The target is a response regulator transcription factor from Acidicapsa, possibly just one domain of it.

Target sequence: MHWKLREVTARIGVVSREPIRLAGLETVFEKIPSIELVNATLHELLADSSLGYIILDLSDHDGWIDMQQMVRSMRPDIRQIVLGPGVGDEMILRSIMAGARAFLHSSSGAFAVRRAVESVIQGTIWAPRRVLSLLADKYLNQQQLATSPATPLSPREKQVLDLIMTARSNREIADELGIEERTVKAYVASLLRKTGAENRVSLSIQKMQESMRSQRAVSGWNSAISNAPWETP

Starting nanobody, numbered sequentially along the chain: EVQLQASGGGLVQAGGSLRLSCAASRSILNIEVNGWYRQAPGKQRELVASIFDDGFLFYPDSVKGRFAISRDNAENTVYLQMNSLKPEDTAVYYCNTLTKSLRMFWGQGTQVTVSS

Computed backbone of the complex, before any changes:
Amino acid sequence: MHWKLREVTARIGVVSREPIRLAGLETVFEKIPSIELVNATLHELLADSSLGYIILDLSDHDGWIDMQQMVRSMRPDIRQIVLGPGVGDEMILRSIMAGARAFLHSSSGAFAVRRAVESVIQGTIWAPRRVLSLLADKYLNQQQLATSPATPLSPREKQVLDLIMTARSNREIADELGIEERTVKAYVASLLRKTGAENRVSLSIQKMQESMRSQRAVSGWNSAISNAPWETP
Amino acid sequence: EVQLQASGGGLVQAGGSLRLSCAASRSILNIEVNGWYRQAPGKQRELVASIFDDGFLFYPDSVKGRFAISRDNAENTVYLQMNSLKPEDTAVYYCNTLTKSLRMFWGQGTQVTVSS
């Protein structure tokens, strides 16, 4: 039997108006020592700077985007995990734009909620692939290149970043580098902090844009591609 | 149906003050938070003040120390005192109410214009 180092504790607030659903959420996480579920008033949750995540049980279709926007206004740093009604991709995209990093139907099972939470802690957006594609396209159309923060990356962080850019999973990165998956998760969290990227998608886009800019600056392509659409929309 | 009405906007010179009012047409039960938001042309709506049912106050750094929210429960009215106004405070100001049942009500906006 292997022992392992305890993972970093993530504290997650819960907003729900339904006691049975709240109890179900508490049951899902009670056996996961790396995750602490916090049930308190909305004010107490938003005032608690130690909370990086909040589950919003918004099964009521009306006004749920406005609730997300209020939370984002008070805590732009908090990552939202939304349990919402059955809606189409456009509404899910709106939810993500309003602060969600996961959107699940309120009928989702406890295991799916757990997996979504774990993915969000790792900087992944939990949403349908088509919604993720729409989000990436919207980001590219609205922003030029982001200036990279000056914080240098360690050699190991650069290795992890390179493998992220080739669409490797955390498990695949761990296997490639000969380290534990939990260690890869720690490097991913450090990369997000050091680069200022909000999630893995933003990190990948930011580094892709930086790579394209560096290649143009080194080569004689500058005059030939100065009118490239993605540089001058 | 509950209606919120924001008023008290207008034109003011930089450094001046304004007081906005937000009146509800009837009492709203089980209030969680009252808030003031603003939206400048071409920008997203942003929170500028909130007051919770237990009296806790929140202000973003951009207005902290200059704006003050208050509530008069007897009059069903929420106020926003805005002092030391700057041109960047120019926007349409909206009030809202969130209930403990997660229902959100928005008022009509009132224009605030701060000249340099």

All structures and binding effects described here come from prediction, and none has been measured.

The first design carries F52Y and F58Y in the binder's CDR2 and shows greatly reduced predicted binding. In the starting binder, our initial reference, F52 lies against target residues L42, H43 and M74, and F58 against M74. The variant cannot be placed reliably on the target. Each mutation adds a hydroxyl, which may be costly to bury against a largely nonpolar surface, but we cannot tell which is responsible.

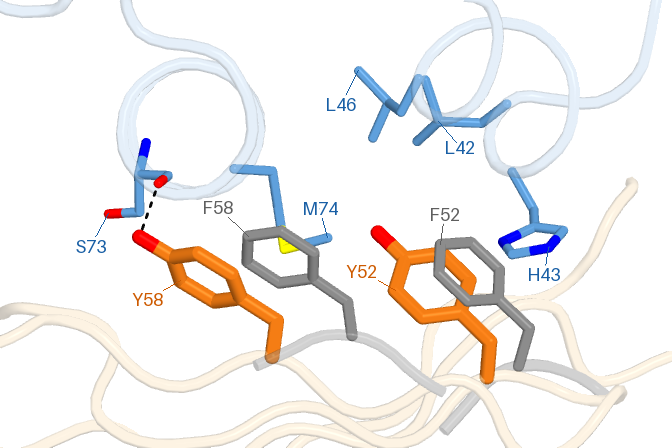
F52Y and F58Y beside target L42, H43, L46, S73 and M74, with old side chains gray, new ones orange and target residues blue. Each close-up shows one of several predicted models, with close polar atoms joined by dashes; the text goes by what most predictions agree on, which may be fewer bonds.

Introduced into the binder, F58W improves the predicted affinity. Where phenylalanine reaches only the target's M74, tryptophan also touches S73. The larger ring probably covers more of this helical surface. F58W is carried into the reference.

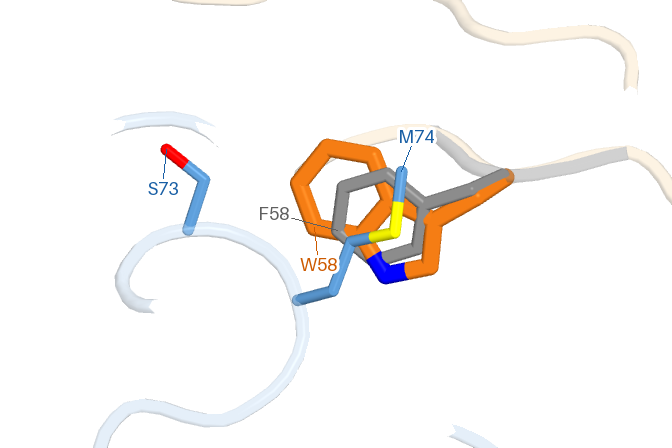
F58W near target S73 and M74, with the old binder laid onto the new pose.

The computed effect of E32L with W58Y is strongly negative. The binder gives up both E32, in CDR1 against target L42, and the tryptophan on S73 and M74, and no dependable pose emerges. Tyrosine at 58 is shared with the first design, which makes it a suspect, although it has a second mutation alongside it both times.

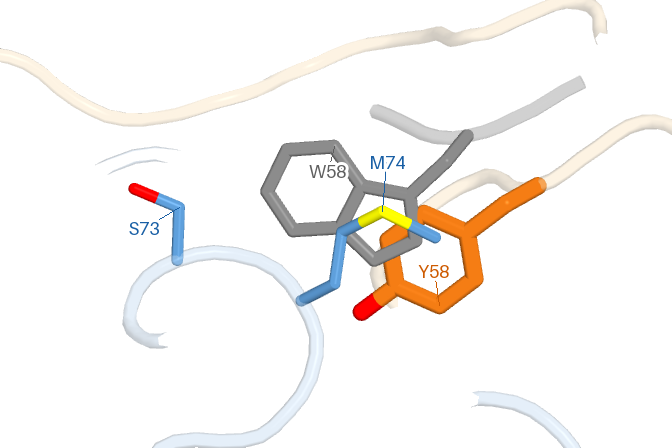
W58Y beside target S73 and M74.

Modelled binding after F56Q is much weaker. This CDR2 residue touches the target's H43 as either phenylalanine or glutamine, but the pose moves. The binder's F52 loses target L42, while its E32 gains a hydrogen bond to the H43 backbone. We can infer that the flat ring helps seat the loop in a way a flexible amide does not.

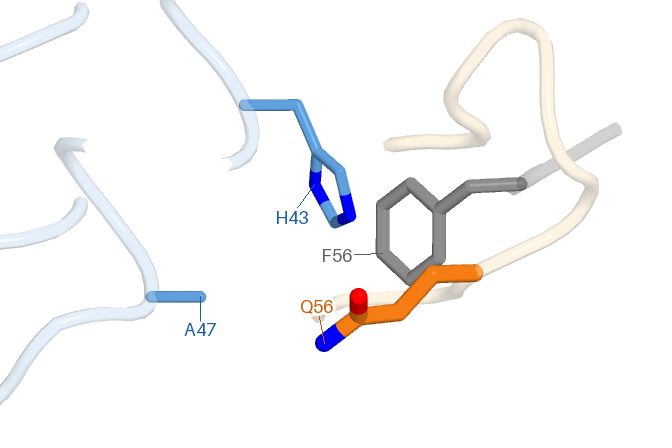
F56Q beside target H43 and A47.

Given E32K and F56L, the binder will likely bind far worse. The reference uses these positions to meet target L42 and H43, whereas the variant has no trustworthy placement. Losing the ring at 56 again is a plausible cause, but the charge reversal at 32 could also contribute.

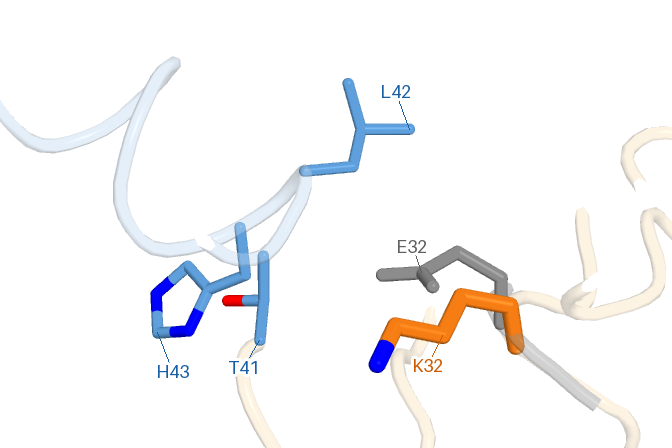
E32K near target T41, L42 and H43, with the variant laid onto the earlier design's pose.

By the model's reckoning, the S101D variant is about as good a binder as the reference. Serine and aspartate at this CDR3 position both form a backbone hydrogen bond to the target's R17. Such a bond needs no particular side chain, which may explain why the added negative charge brings no clear benefit. The reference keeps serine.

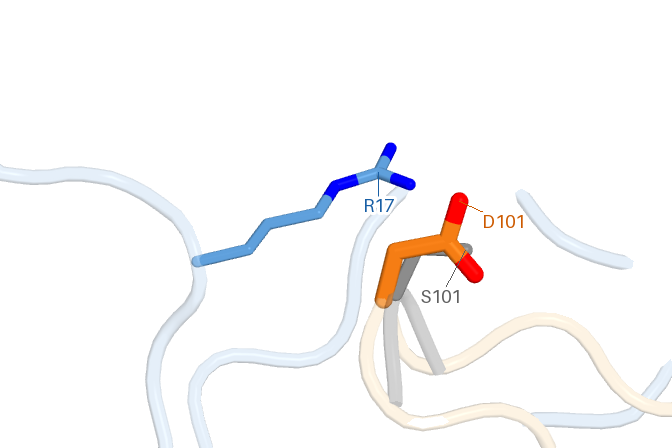
S101D beside target R17.

The V33L variant shows improved predicted binding. This CDR1 residue rests on the target's M70 before and after the mutation. Leucine is longer by a carbon and presumably fits more closely against the flexible, nonpolar methionine. V33L joins the reference.

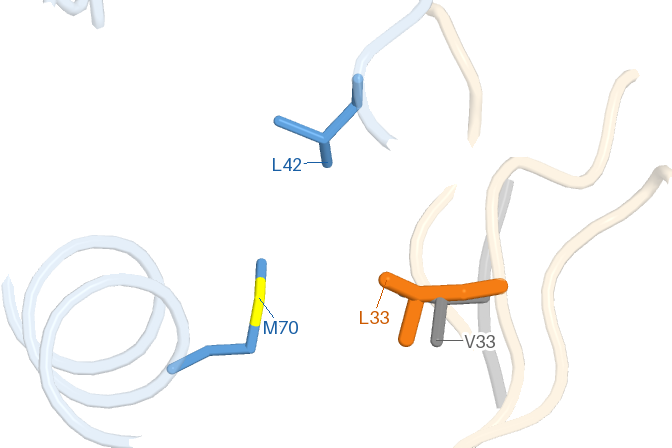
V33L beside target L42 and M70.

Together, K100E and M104F in CDR3 raise the computed affinity. The binder's K100 has no persistent contact with the target, whereas E100 makes a backbone hydrogen bond to target R17, and the binder's L102 now leans on that arginine too. F104 meets target D66 and M67, just as methionine does in the reference. Replacing a positive charge near arginine could help, as could a rigid ring against M67, but their contributions cannot be separated. Both mutations are kept.

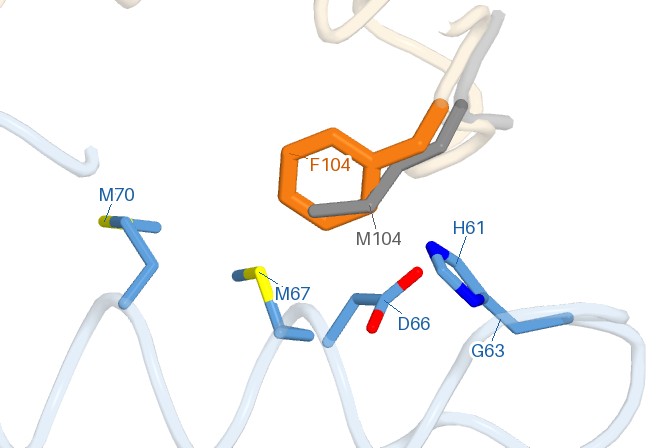
M104F among target H61, G63, D66, M67 and M70.

The predicted effect of S50R is severely negative. The small CDR2 serine only grazes the target's M74, and with arginine there the complex has no well-defined arrangement. A long, charged side chain probably finds neither room nor a partner beside the methionine. A residue that makes little contact is therefore not always free to change.

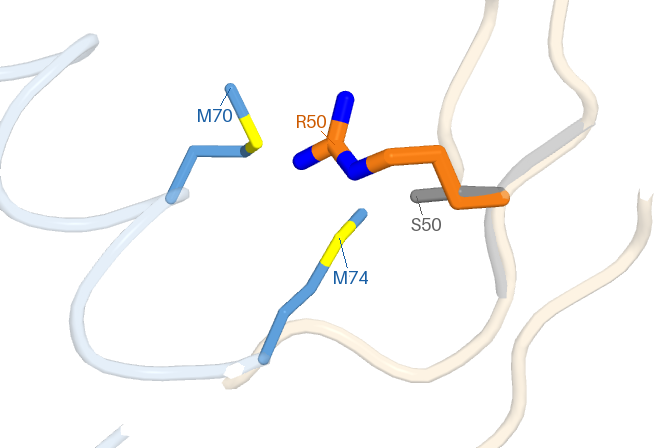
S50R near target M70 and M74, with the variant laid onto the earlier design's pose.

Binding after W58V is expected to be far weaker. The tryptophan's coverage of target S73 and M74 gives way to an uncertain pose. This mutation stands alone, so position 58 itself matters. Valine is nonpolar but short, suggesting that the site needs a broad side chain as well as a hydrophobic one.

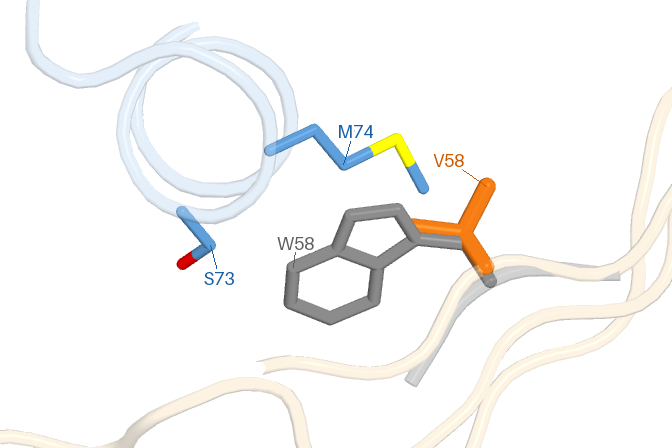
W58V beside target S73 and M74.

If the binder is given D54R, it will likely bind much as before. The CDR2 aspartate touches and hydrogen-bonds to the target's H43, while arginine holds no lasting contact. Elsewhere, binder R45 gains a salt bridge with target D66, and binder L102 loses its backbone hydrogen bond to target H61. These changes may offset one another, or the aspartate may contribute little. D54 stays.

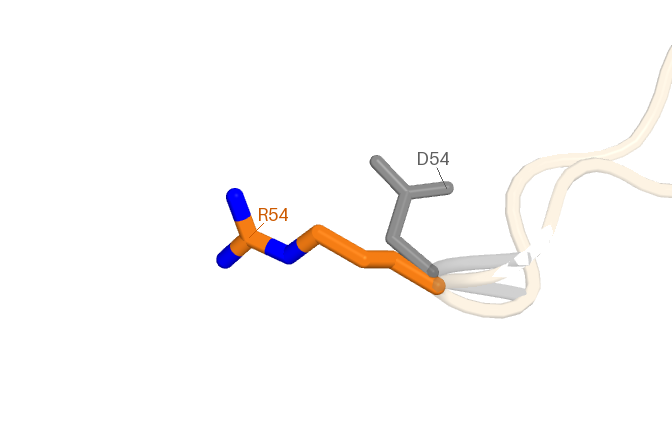
D54R, with the old binder laid onto the new pose and no target residue close enough to be drawn.

The model rates the variant with E32D and F52V a much weaker binder than the reference. There, the binder's E32 forms a salt bridge with target R17 and touches L42, while F52 spans target L42, H43, L46 and M74. The variant settles into no reliable pose. Both side chains are shortened, and the loss of the widely connected ring seems the likelier cause, though this design does not isolate it.

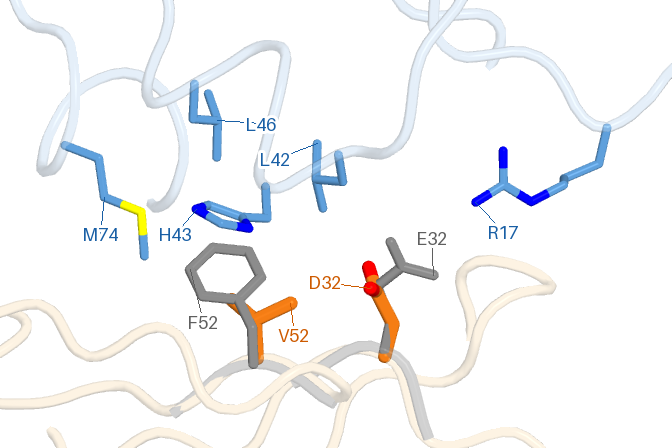
F52V and E32D near target R17, L42, H43, L46 and M74, with the variant laid onto the earlier design's pose.

The E32R variant shows essentially unchanged predicted binding. The salt bridge to target R17 and the contact with L42 disappear, and arginine finds no regular partner, while binder L102 picks up target L58. E32 stays, but it appears dispensable. That points suspicion toward the accompanying mutations at 58, 56 and 52 in the earlier pairs involving it.

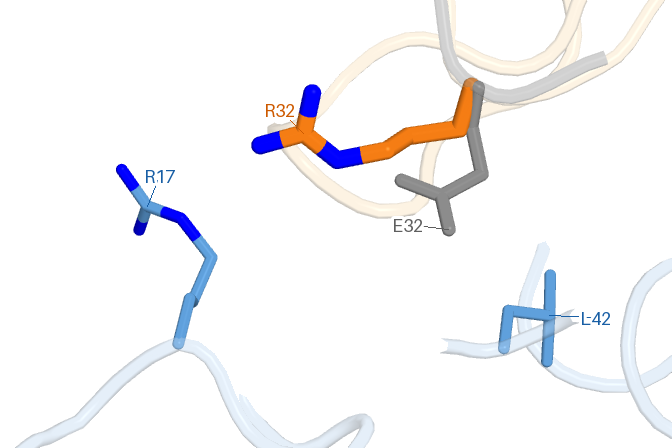
E32R beside target R17 and L42.

Introducing F52L with L102F sharply compromises the modelled affinity. Leucine at binder position 52 retains target H43 but loses L42, L46 and M74. At 102, phenylalanine keeps target V15 and R17 and gains M67, but gives up H61, including the backbone hydrogen bond. Either loss could matter, although every design replacing F52 fares badly. Neither mutation is kept.

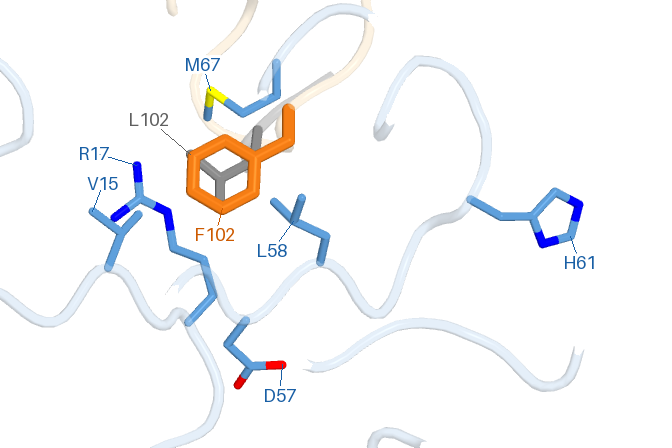
L102F among target V15, R17, D57, L58, H61 and M67.

The best design overall carries V33L, F58W, K100E and M104F. It is predicted to bind far better than the starting nanobody, with a confidently modelled interface.

Final sequence: EVQLQASGGGLVQAGGSLRLSCAASRSILNIELNGWYRQAPGKQRELVASIFDDGFLWYPDSVKGRFAISRDNAENTVYLQMNSLKPEDTAVYYCNTLTESLRFFWGQGTQVTVSS

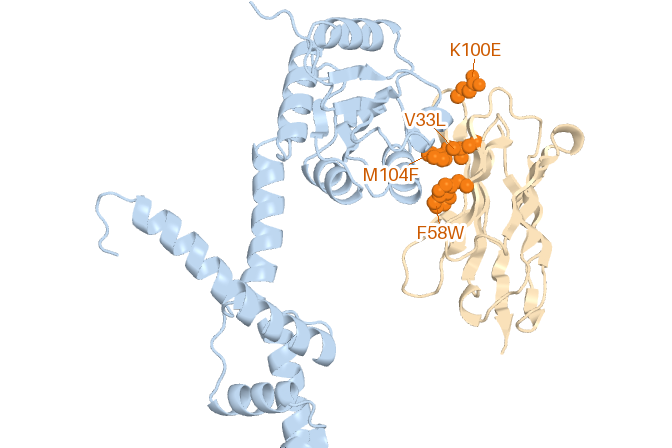
The final complex, with the target pale blue, the binder pale orange and side chains that differ from the start as orange spheres.

For this target, the predictions favor aromatic CDR2 residues against its helices: tryptophan at 58 over target S73 and M74, phenylalanine at 56 on H43 and, on evidence from paired mutations only, phenylalanine at 52 across L42, H43, L46 and M74. They also favor leucine at binder position 33 against target M70. In CDR3, they support E100 and F104 as a pair, near target R17 and against D66 and M67 respectively, with L102 retained beside target V15, R17 and H61.

The binder's polar positions 32, 54 and 101 look more forgiving, each tolerating a change of charge. The predictions argue against a bulky charged residue at 50 and against giving up the CDR2 rings for smaller or more polar side chains. With less certainty, they also disfavor tyrosine at 52 or 58.